Designing a minibinder against a bacterial four-helix bundle protein

The site on this bacterial four-helix bundle protein posed a mixed chemical problem: a binder had to cover a helical surface of small and large nonpolar side chains while accommodating the charged and polar groups around it.

Target sequence: MELVVAVYQATSKFPQNEQYGLTSQLRRAAVSVPANIAEGAARNGSKEFLHFLGIASGSLSELDTLIDLSRQLGYLENTEELNGKIDDVGGLVMGLASSIRRKL

Starting binder, 94 residues: SSLSDDDDEDDLRMILRLFKIFALDVAGLAFDQLERRFRNGDGAPSPDALRLARSVVKLADKIVNAADSGDPEDVRPLIAEAADAMEEAIRAII

The two are predicted to dock like this:
Amino acid sequence: MELVVAVYQATSKFPQNEQYGLTSQLRRAAVSVPANIAEGAARNGSKEFLHFLGIASGSLSELDTLIDLSRQLGYLENTEELNGKIDDVGGLVMGLASSIRRKL
Amino acid sequence: SSLSDDDDEDDLRMILRLFKIFALDVAGLAFDQLERRFRNGDGAPSPDALRLARSVVKLADKIVNAADSGDPEDVRPLIAEAADAMEEAIRAII
Repeated sequence: MELVVAVYQATSKFPQNEQYGLTSQLRRAAVSVPANIAEGAARNGSKEFLHFLGIASGSLSELDTLIDLSRQLGYLENTEELNGKIDDVGGLVMGLASSIRRKL
Repeated sequence: SSLSDDDDEDDLRMILRLFKIFALDVAGLAFDQLERRFRNGDGAPSPDALRLARSVVKLADKIVNAADSGDPEDVRPLIAEAADAMEEAIRAII
């Protein structure tokens, strides 16, 4: 199970009053990661790709923050697996961004 | 404006790894949405459900084609096609 599905499954049990709050924010941030990677990869230019990778990285940071908040509020009990998935994708995004930056 | 061919090969492989990860996410979310749309009482798939299903198949096909290419010059345009398919599939989920 991968990052975006894991976020959707984790947030499916959040209270209904969070449907347009924390649930929506987490799901939007999760989907933003692959959306920006895809948009950057479709572009013709290294600087444009770096821009979109930067946006994806920001969305991963938002996920990290909102998952920790969700744990503190009691909506999530164990976030270790989610944190691991964020770290794995984050490493690939950062590695790709670093590789492109070195070639500029 | 494009990267050199040697540098591009490693980057294209990293992009493909990311796309493989997110293809599983797209398929999982699409399956969940298709299941809900089938359960809306009529038993027939809606036009939106069919569009989503086609987007997932298209994405999987583009990723497989890019992964099977052995030539870096062939891989780059296939990655661009997979990226377009990924964006389409994500928009269909949202």

In the starting complex, the binder's first helix ran from target Lys103, past Leu96 and Ile37, to the target's amino terminus, and its third helix lay over target Ala38. All structures and binding effects described here were predicted computationally, and none is an experimental result. Each design was made from, and compared with, the best so far, called the incumbent.

The mutation p.Glu87Arg, in the third helix, was predicted to be helpful and was kept. Binder Glu87 had placed its negative charge close to target Glu39. Arginine still packed against target Ala38 and Glu39 and formed a salt bridge with the latter, so the gain probably came from turning repulsion into attraction.

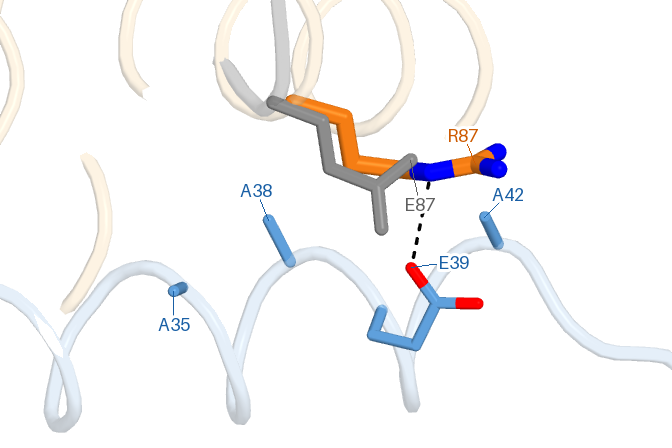
Close-up of p.Glu87Arg, with the old side chain gray, the new one orange, and target Ala35, Ala38, Glu39 and Ala42 blue. These views use one predicted model apiece and draw its polar contacts as dashes; the text goes by what most predictions agree on, which may be fewer bonds.

Predicted affinity rose with p.Phe19Leu, in the first helix, and this design became the incumbent. Phenylalanine had rested on target Ile37 and Ala38, whereas leucine made no lasting contact. Binder Met14 gained target Leu92, and binder Ile21 lost target Glu2. The ring may have crowded the interface, but the contacts alone did not explain the gain.

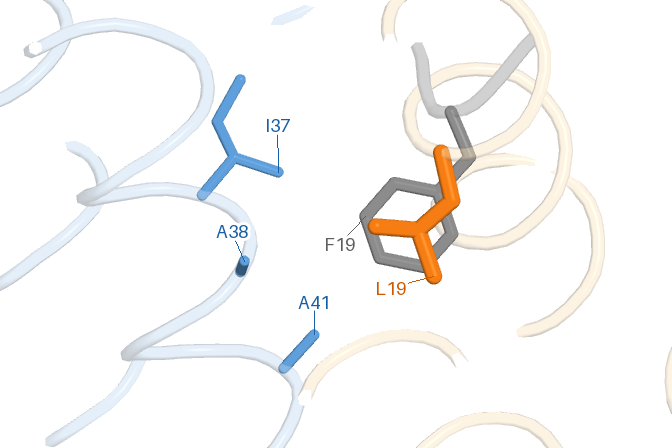
The p.Phe19Leu site with target Ile37, Ala38 and Ala41.

In the third helix, p.Arg76Lys was predicted to be neutral and was not kept. Arginine had made no persistent contact, and lysine, with the same charge, only grazed target Asn44.

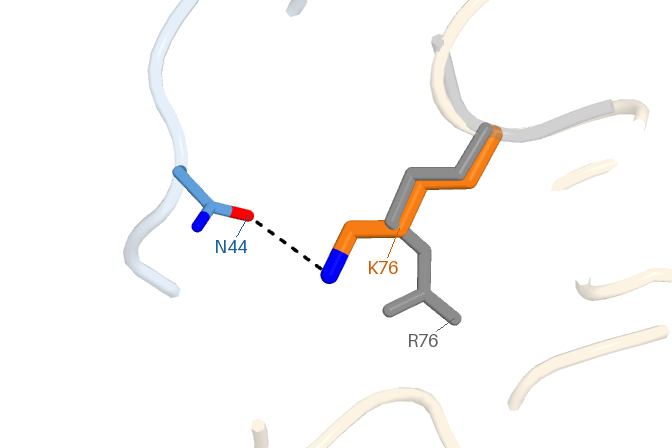
The p.Arg76Lys site beside target Asn44.

The first-helix mutation p.Ile15Ala gave a large predicted loss and was discarded. Isoleucine had packed against target Phe49 and Leu96, and with alanine the binder could not be placed reliably. Shortening the side chain probably removed nonpolar packing on which this incumbent depended.

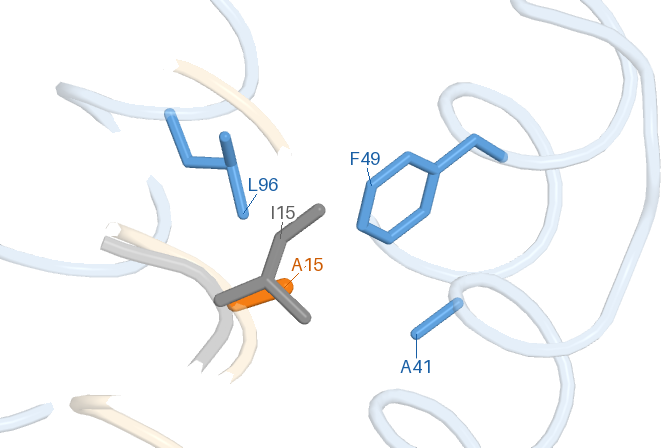
View of p.Ile15Ala with target Ala41, Phe49 and Leu96.

With p.Met86Phe, in the third helix, predicted affinity fell sharply, and methionine stayed. It had lain against target Ala38, and the mutant had no dependable binding arrangement. A rigid ring may fit poorly where a flexible chain can adapt to the opposing helix.

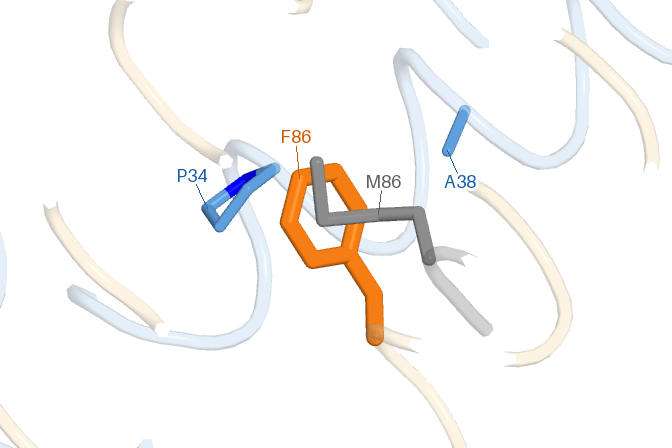
View of p.Met86Phe with target Pro34 and Ala38.

The mutation p.Asp11His, early in the first helix, was predicted to be strongly deleterious and was rejected. Aspartate had touched target Leu96, hydrogen-bonded to Ser99 and formed a salt bridge with Lys103. The mutant complex was too uncertain to interpret, but loss of the negative charge was a plausible cause.

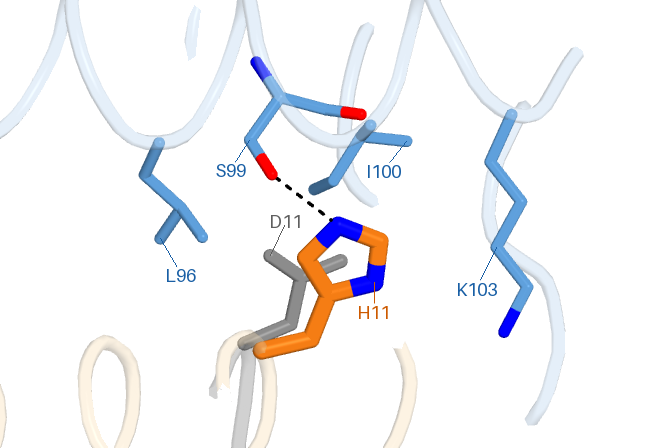
The p.Asp11His site with target Leu96, Ser99, Ile100 and Lys103.

A large predicted loss followed p.Ile79Phe, in the third helix, so the incumbent stood. Isoleucine had made no stable contact, while phenylalanine reached target Ile37, Ala38 and Ala41. The binder shifted and gained contacts elsewhere, but its Leu18 lost target Ile37 and its Phe22 lost target Val4 and Val33. The new ring apparently found room at the expense of first-helix packing.

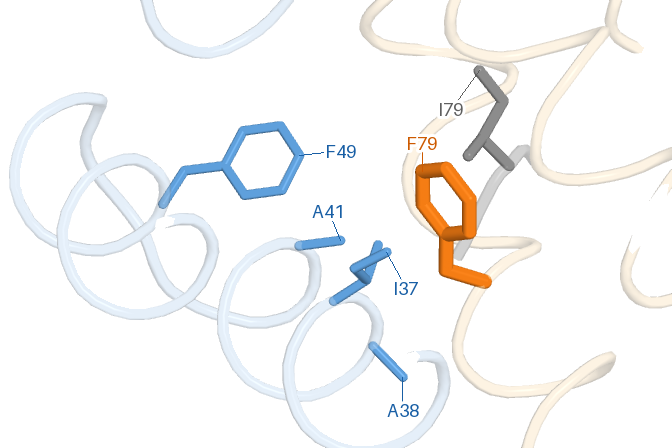
View of p.Ile79Phe with target Ile37, Ala38, Ala41 and Phe49, the old binder superimposed on the new pose.

The pair p.Asp11His/p.Arg76Lys was predicted to impair binding severely and was dropped. Binder Lys76 made no lasting contact. Histidine packed against target Leu96, Ser99, Ile100 and Lys103 and kept the hydrogen bond to Ser99, but the salt bridge was gone. Given the two single-mutation results, histidine was the likely cause, and its broader packing seemed no substitute for charge.

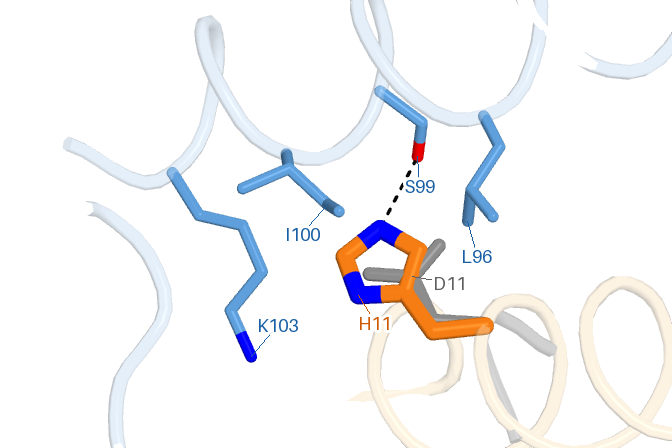
The p.Asp11His mutation in this pair, with target Leu96, Ser99, Ile100 and Lys103.

The third-helix mutation p.Ala83Ser was predicted to be harmful and was not retained. Alanine had nestled among target Ala38, Ala41 and Ala42. Serine exchanged that packing for a hydrogen bond to the backbone of target Ala38, and although contacts appeared elsewhere, binder Leu18 lost target Ile37. Burying a hydroxyl in this nonpolar patch may have cost more than the bond returned.

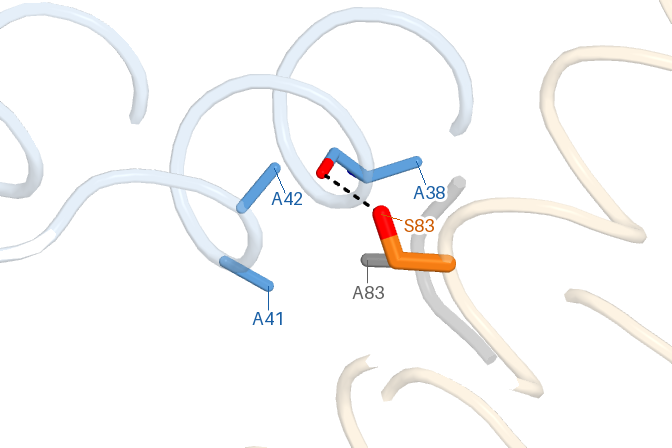
The p.Ala83Ser site with target Ala38, Ala41 and Ala42.

For p.Asp11His/p.Gly28Phe, both in the first helix, predicted affinity fell steeply, and neither was kept. Histidine again held target Ser99 without a salt bridge to Lys103. Glycine had only brushed target Val5, and phenylalanine found no steady partner, offering no evident compensation.

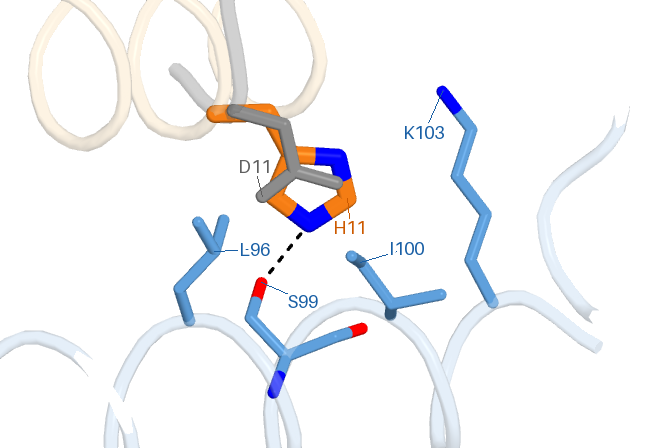
Target Leu96, Ser99, Ile100 and Lys103 around p.Asp11His.

The design p.Asp11His/p.Ile93Leu was predicted to be very harmful and was set aside. Binder Ile93, at the end of the third helix, had made no regular contact, and the mutant could not be positioned with confidence. Histidine could account for the loss, leaving the effect of leucine unknown.

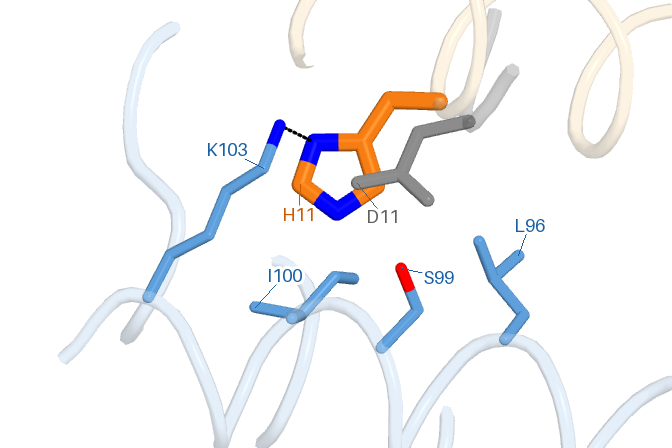
Close-up of p.Asp11His beside target Leu96, Ser99, Ile100 and Lys103.

In the third helix, p.Ala82Leu/p.Arg87Leu was predicted to improve binding and became the incumbent. Binder Leu87 gave up the salt bridge to target Glu39 and packed against target Ala35 and Ala38, while position 82 made no steady contact before or after. Binder Leu19 now reached target Ala38 and Ala41, though binder Asp8 lost a salt bridge to target Lys103. Like arginine, leucine at 87 avoided the original charge repulsion, and it may have suited the alanine patch better, but neither mutation was tested alone.

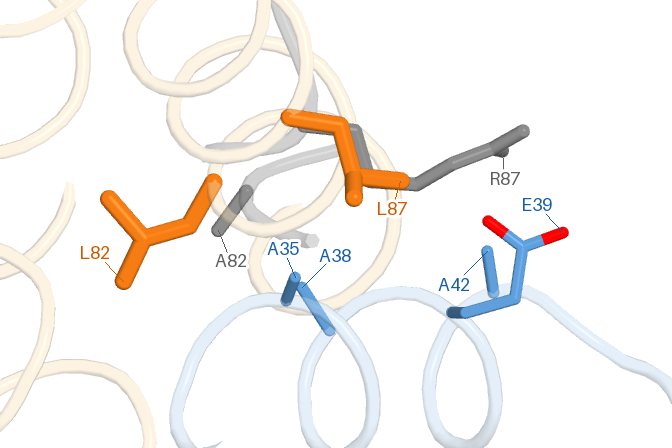
View of p.Ala82Leu/p.Arg87Leu with target Ala35, Ala38, Glu39 and Ala42.

The first-helix pair p.Leu19Tyr/p.Asp25Glu brought a large predicted loss and was rejected. Leucine had covered target Ile37, Ala38 and Ala41, and aspartate had hydrogen-bonded to the backbone of target Leu3, Val4 and Val5. No trustworthy complex emerged for the mutant. Aspartate is well suited to capping the exposed amides at the start of a helix, so the longer glutamate may have spoiled that geometry, or tyrosine may have crowded its site.

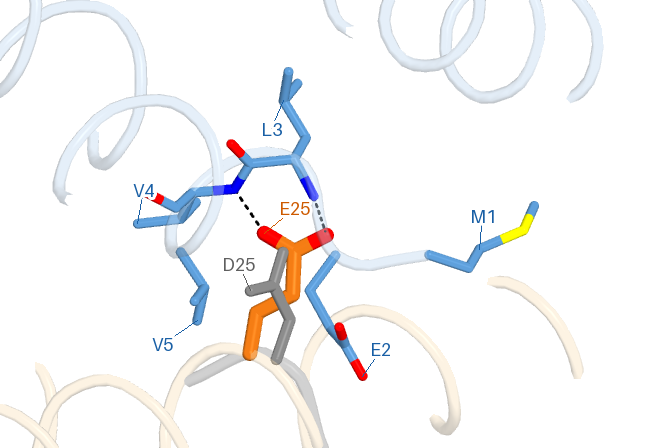
The p.Asp25Glu site with target Met1, Glu2, Leu3, Val4 and Val5.

The combination p.Asp5Gln/p.Asp7Asn/p.Ile15Ala produced a predicted gain, and all three were carried forward. In the binder's opening loop, Gln5 made a backbone-to-backbone hydrogen bond with target Ser46, where aspartate had lacked a partner. Binder residue 7 moved from target Lys103 to hydrogen-bond with Ser46, and binder Asp8 regained its salt bridge to that lysine. Binder Ala15 kept target Phe49 but lost Leu96. Alanine alone had been predicted to be very harmful, so its effect apparently depended on the surrounding sequence, and no single mutation could be credited.

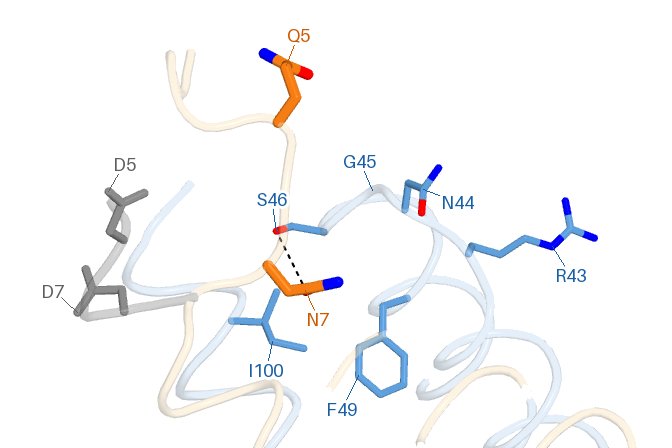
View of p.Asp5Gln/p.Asp7Asn with target Arg43 to Ser46, Phe49 and Ile100, the old binder superimposed on the new pose.

Together, p.Asp11His/p.Gly28Phe/p.Ile79Phe were predicted to be highly deleterious, leaving the incumbent in place. Binder Phe28 reached target Val5 and Tyr8, and binder Phe79 added target Ala42 to isoleucine's contact with Ala41. However, histidine forfeited the salt bridge to target Lys103, the binder shifted, and its Asn7 lost contacts with target Ser46. The added aromatic packing evidently did not offset these changes.

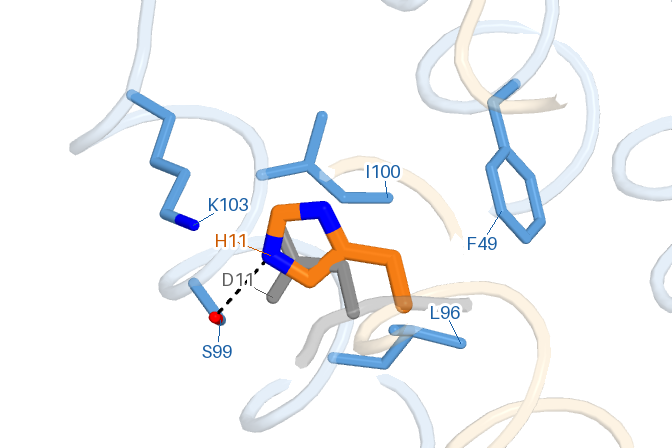
The p.Asp11His site with target Phe49, Leu96, Ser99, Ile100 and Lys103.

The loop reversion p.Asn7Asp was predicted to be harmless but offered no gain and was not adopted. The residue returned from target Ser46 to Lys103, while binder Gln5 lost its bond to the serine and binder Asp8 its salt bridge to the lysine. The loop seemed to have comparable alternative arrangements, so tolerance of binder Ala15 probably did not rest on those particular bonds.

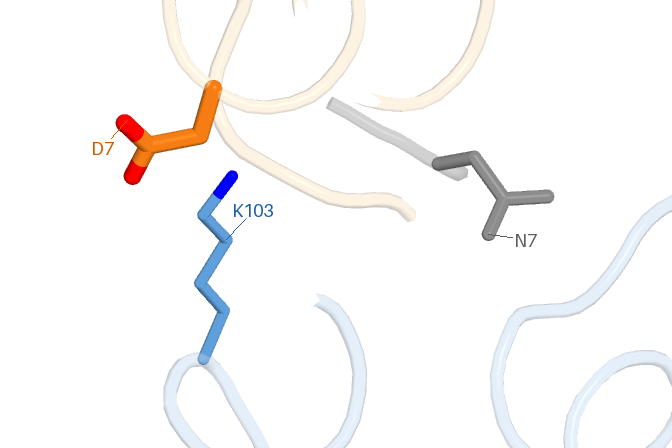
View of p.Asn7Asp with target Lys103, the old binder superimposed on the new pose.

On the current incumbent, p.Met86Phe was again predicted to impair binding greatly and was discarded. Methionine had only skimmed target Pro34 and Ala38. Phenylalanine packed against that proline, while the distant binder residues Gln5 and Asn7 lost contacts with target Ser46. Similar loop losses had just been tolerated, so a poor fit of the ring was the likelier explanation.

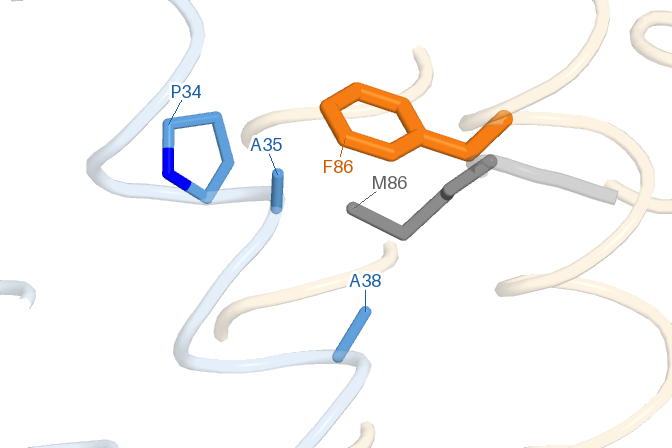
View of p.Met86Phe with target Pro34, Ala35 and Ala38.

The best design overall carried p.Asp5Gln/p.Asp7Asn/p.Ile15Ala/p.Phe19Leu/p.Ala82Leu/p.Glu87Leu. It was predicted to bind far better than the start, with a confidently modelled interface.

Final sequence: SSLSQDNDEDDLRMALRLLKIFALDVAGLAFDQLERRFRNGDGAPSPDALRLARSVVKLADKIVNAADSGDPEDVRPLIAELADAMLEAIRAII

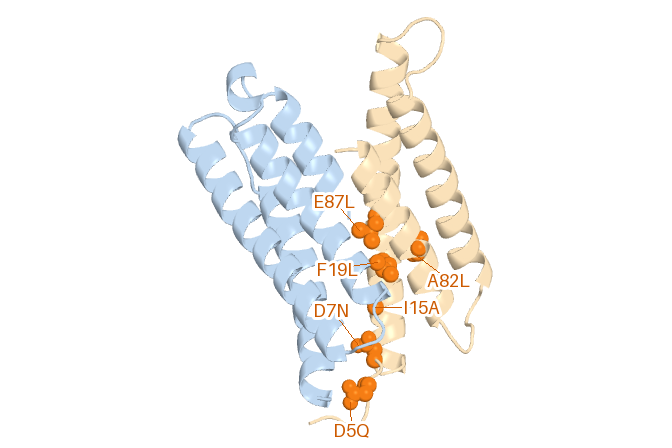
The final complex, with the target pale blue, the binder pale orange and side chains that differ from the start as orange spheres.

The predictions favored a nonpolar interface with an aspartate toward each end. Binder Asp11 paired with target Ser99 and Lys103, and every design with histidine there showed a large predicted loss. Binder Asp25 capped the target's first helix, although it was never changed alone. Between them, binder Leu18 and Phe22, never mutated, packed around target Ile37, and leucine was preferred to an aromatic ring at binder position 19. Position 15 faced target Phe49 with a nonpolar side chain, but alanine served there only alongside other changes.

Against the target's alanine-rich helix, the predictions favored alanine at binder position 83, methionine at 86, isoleucine at 79, and arginine or leucine at 87, the latter tested only with Leu82. The opening loop could engage either target Ser46 or Lys103. The predictions argued against an acid facing target Glu39, a hydroxyl at binder position 83, and phenylalanine at 79 or 86, even where the ring added contacts.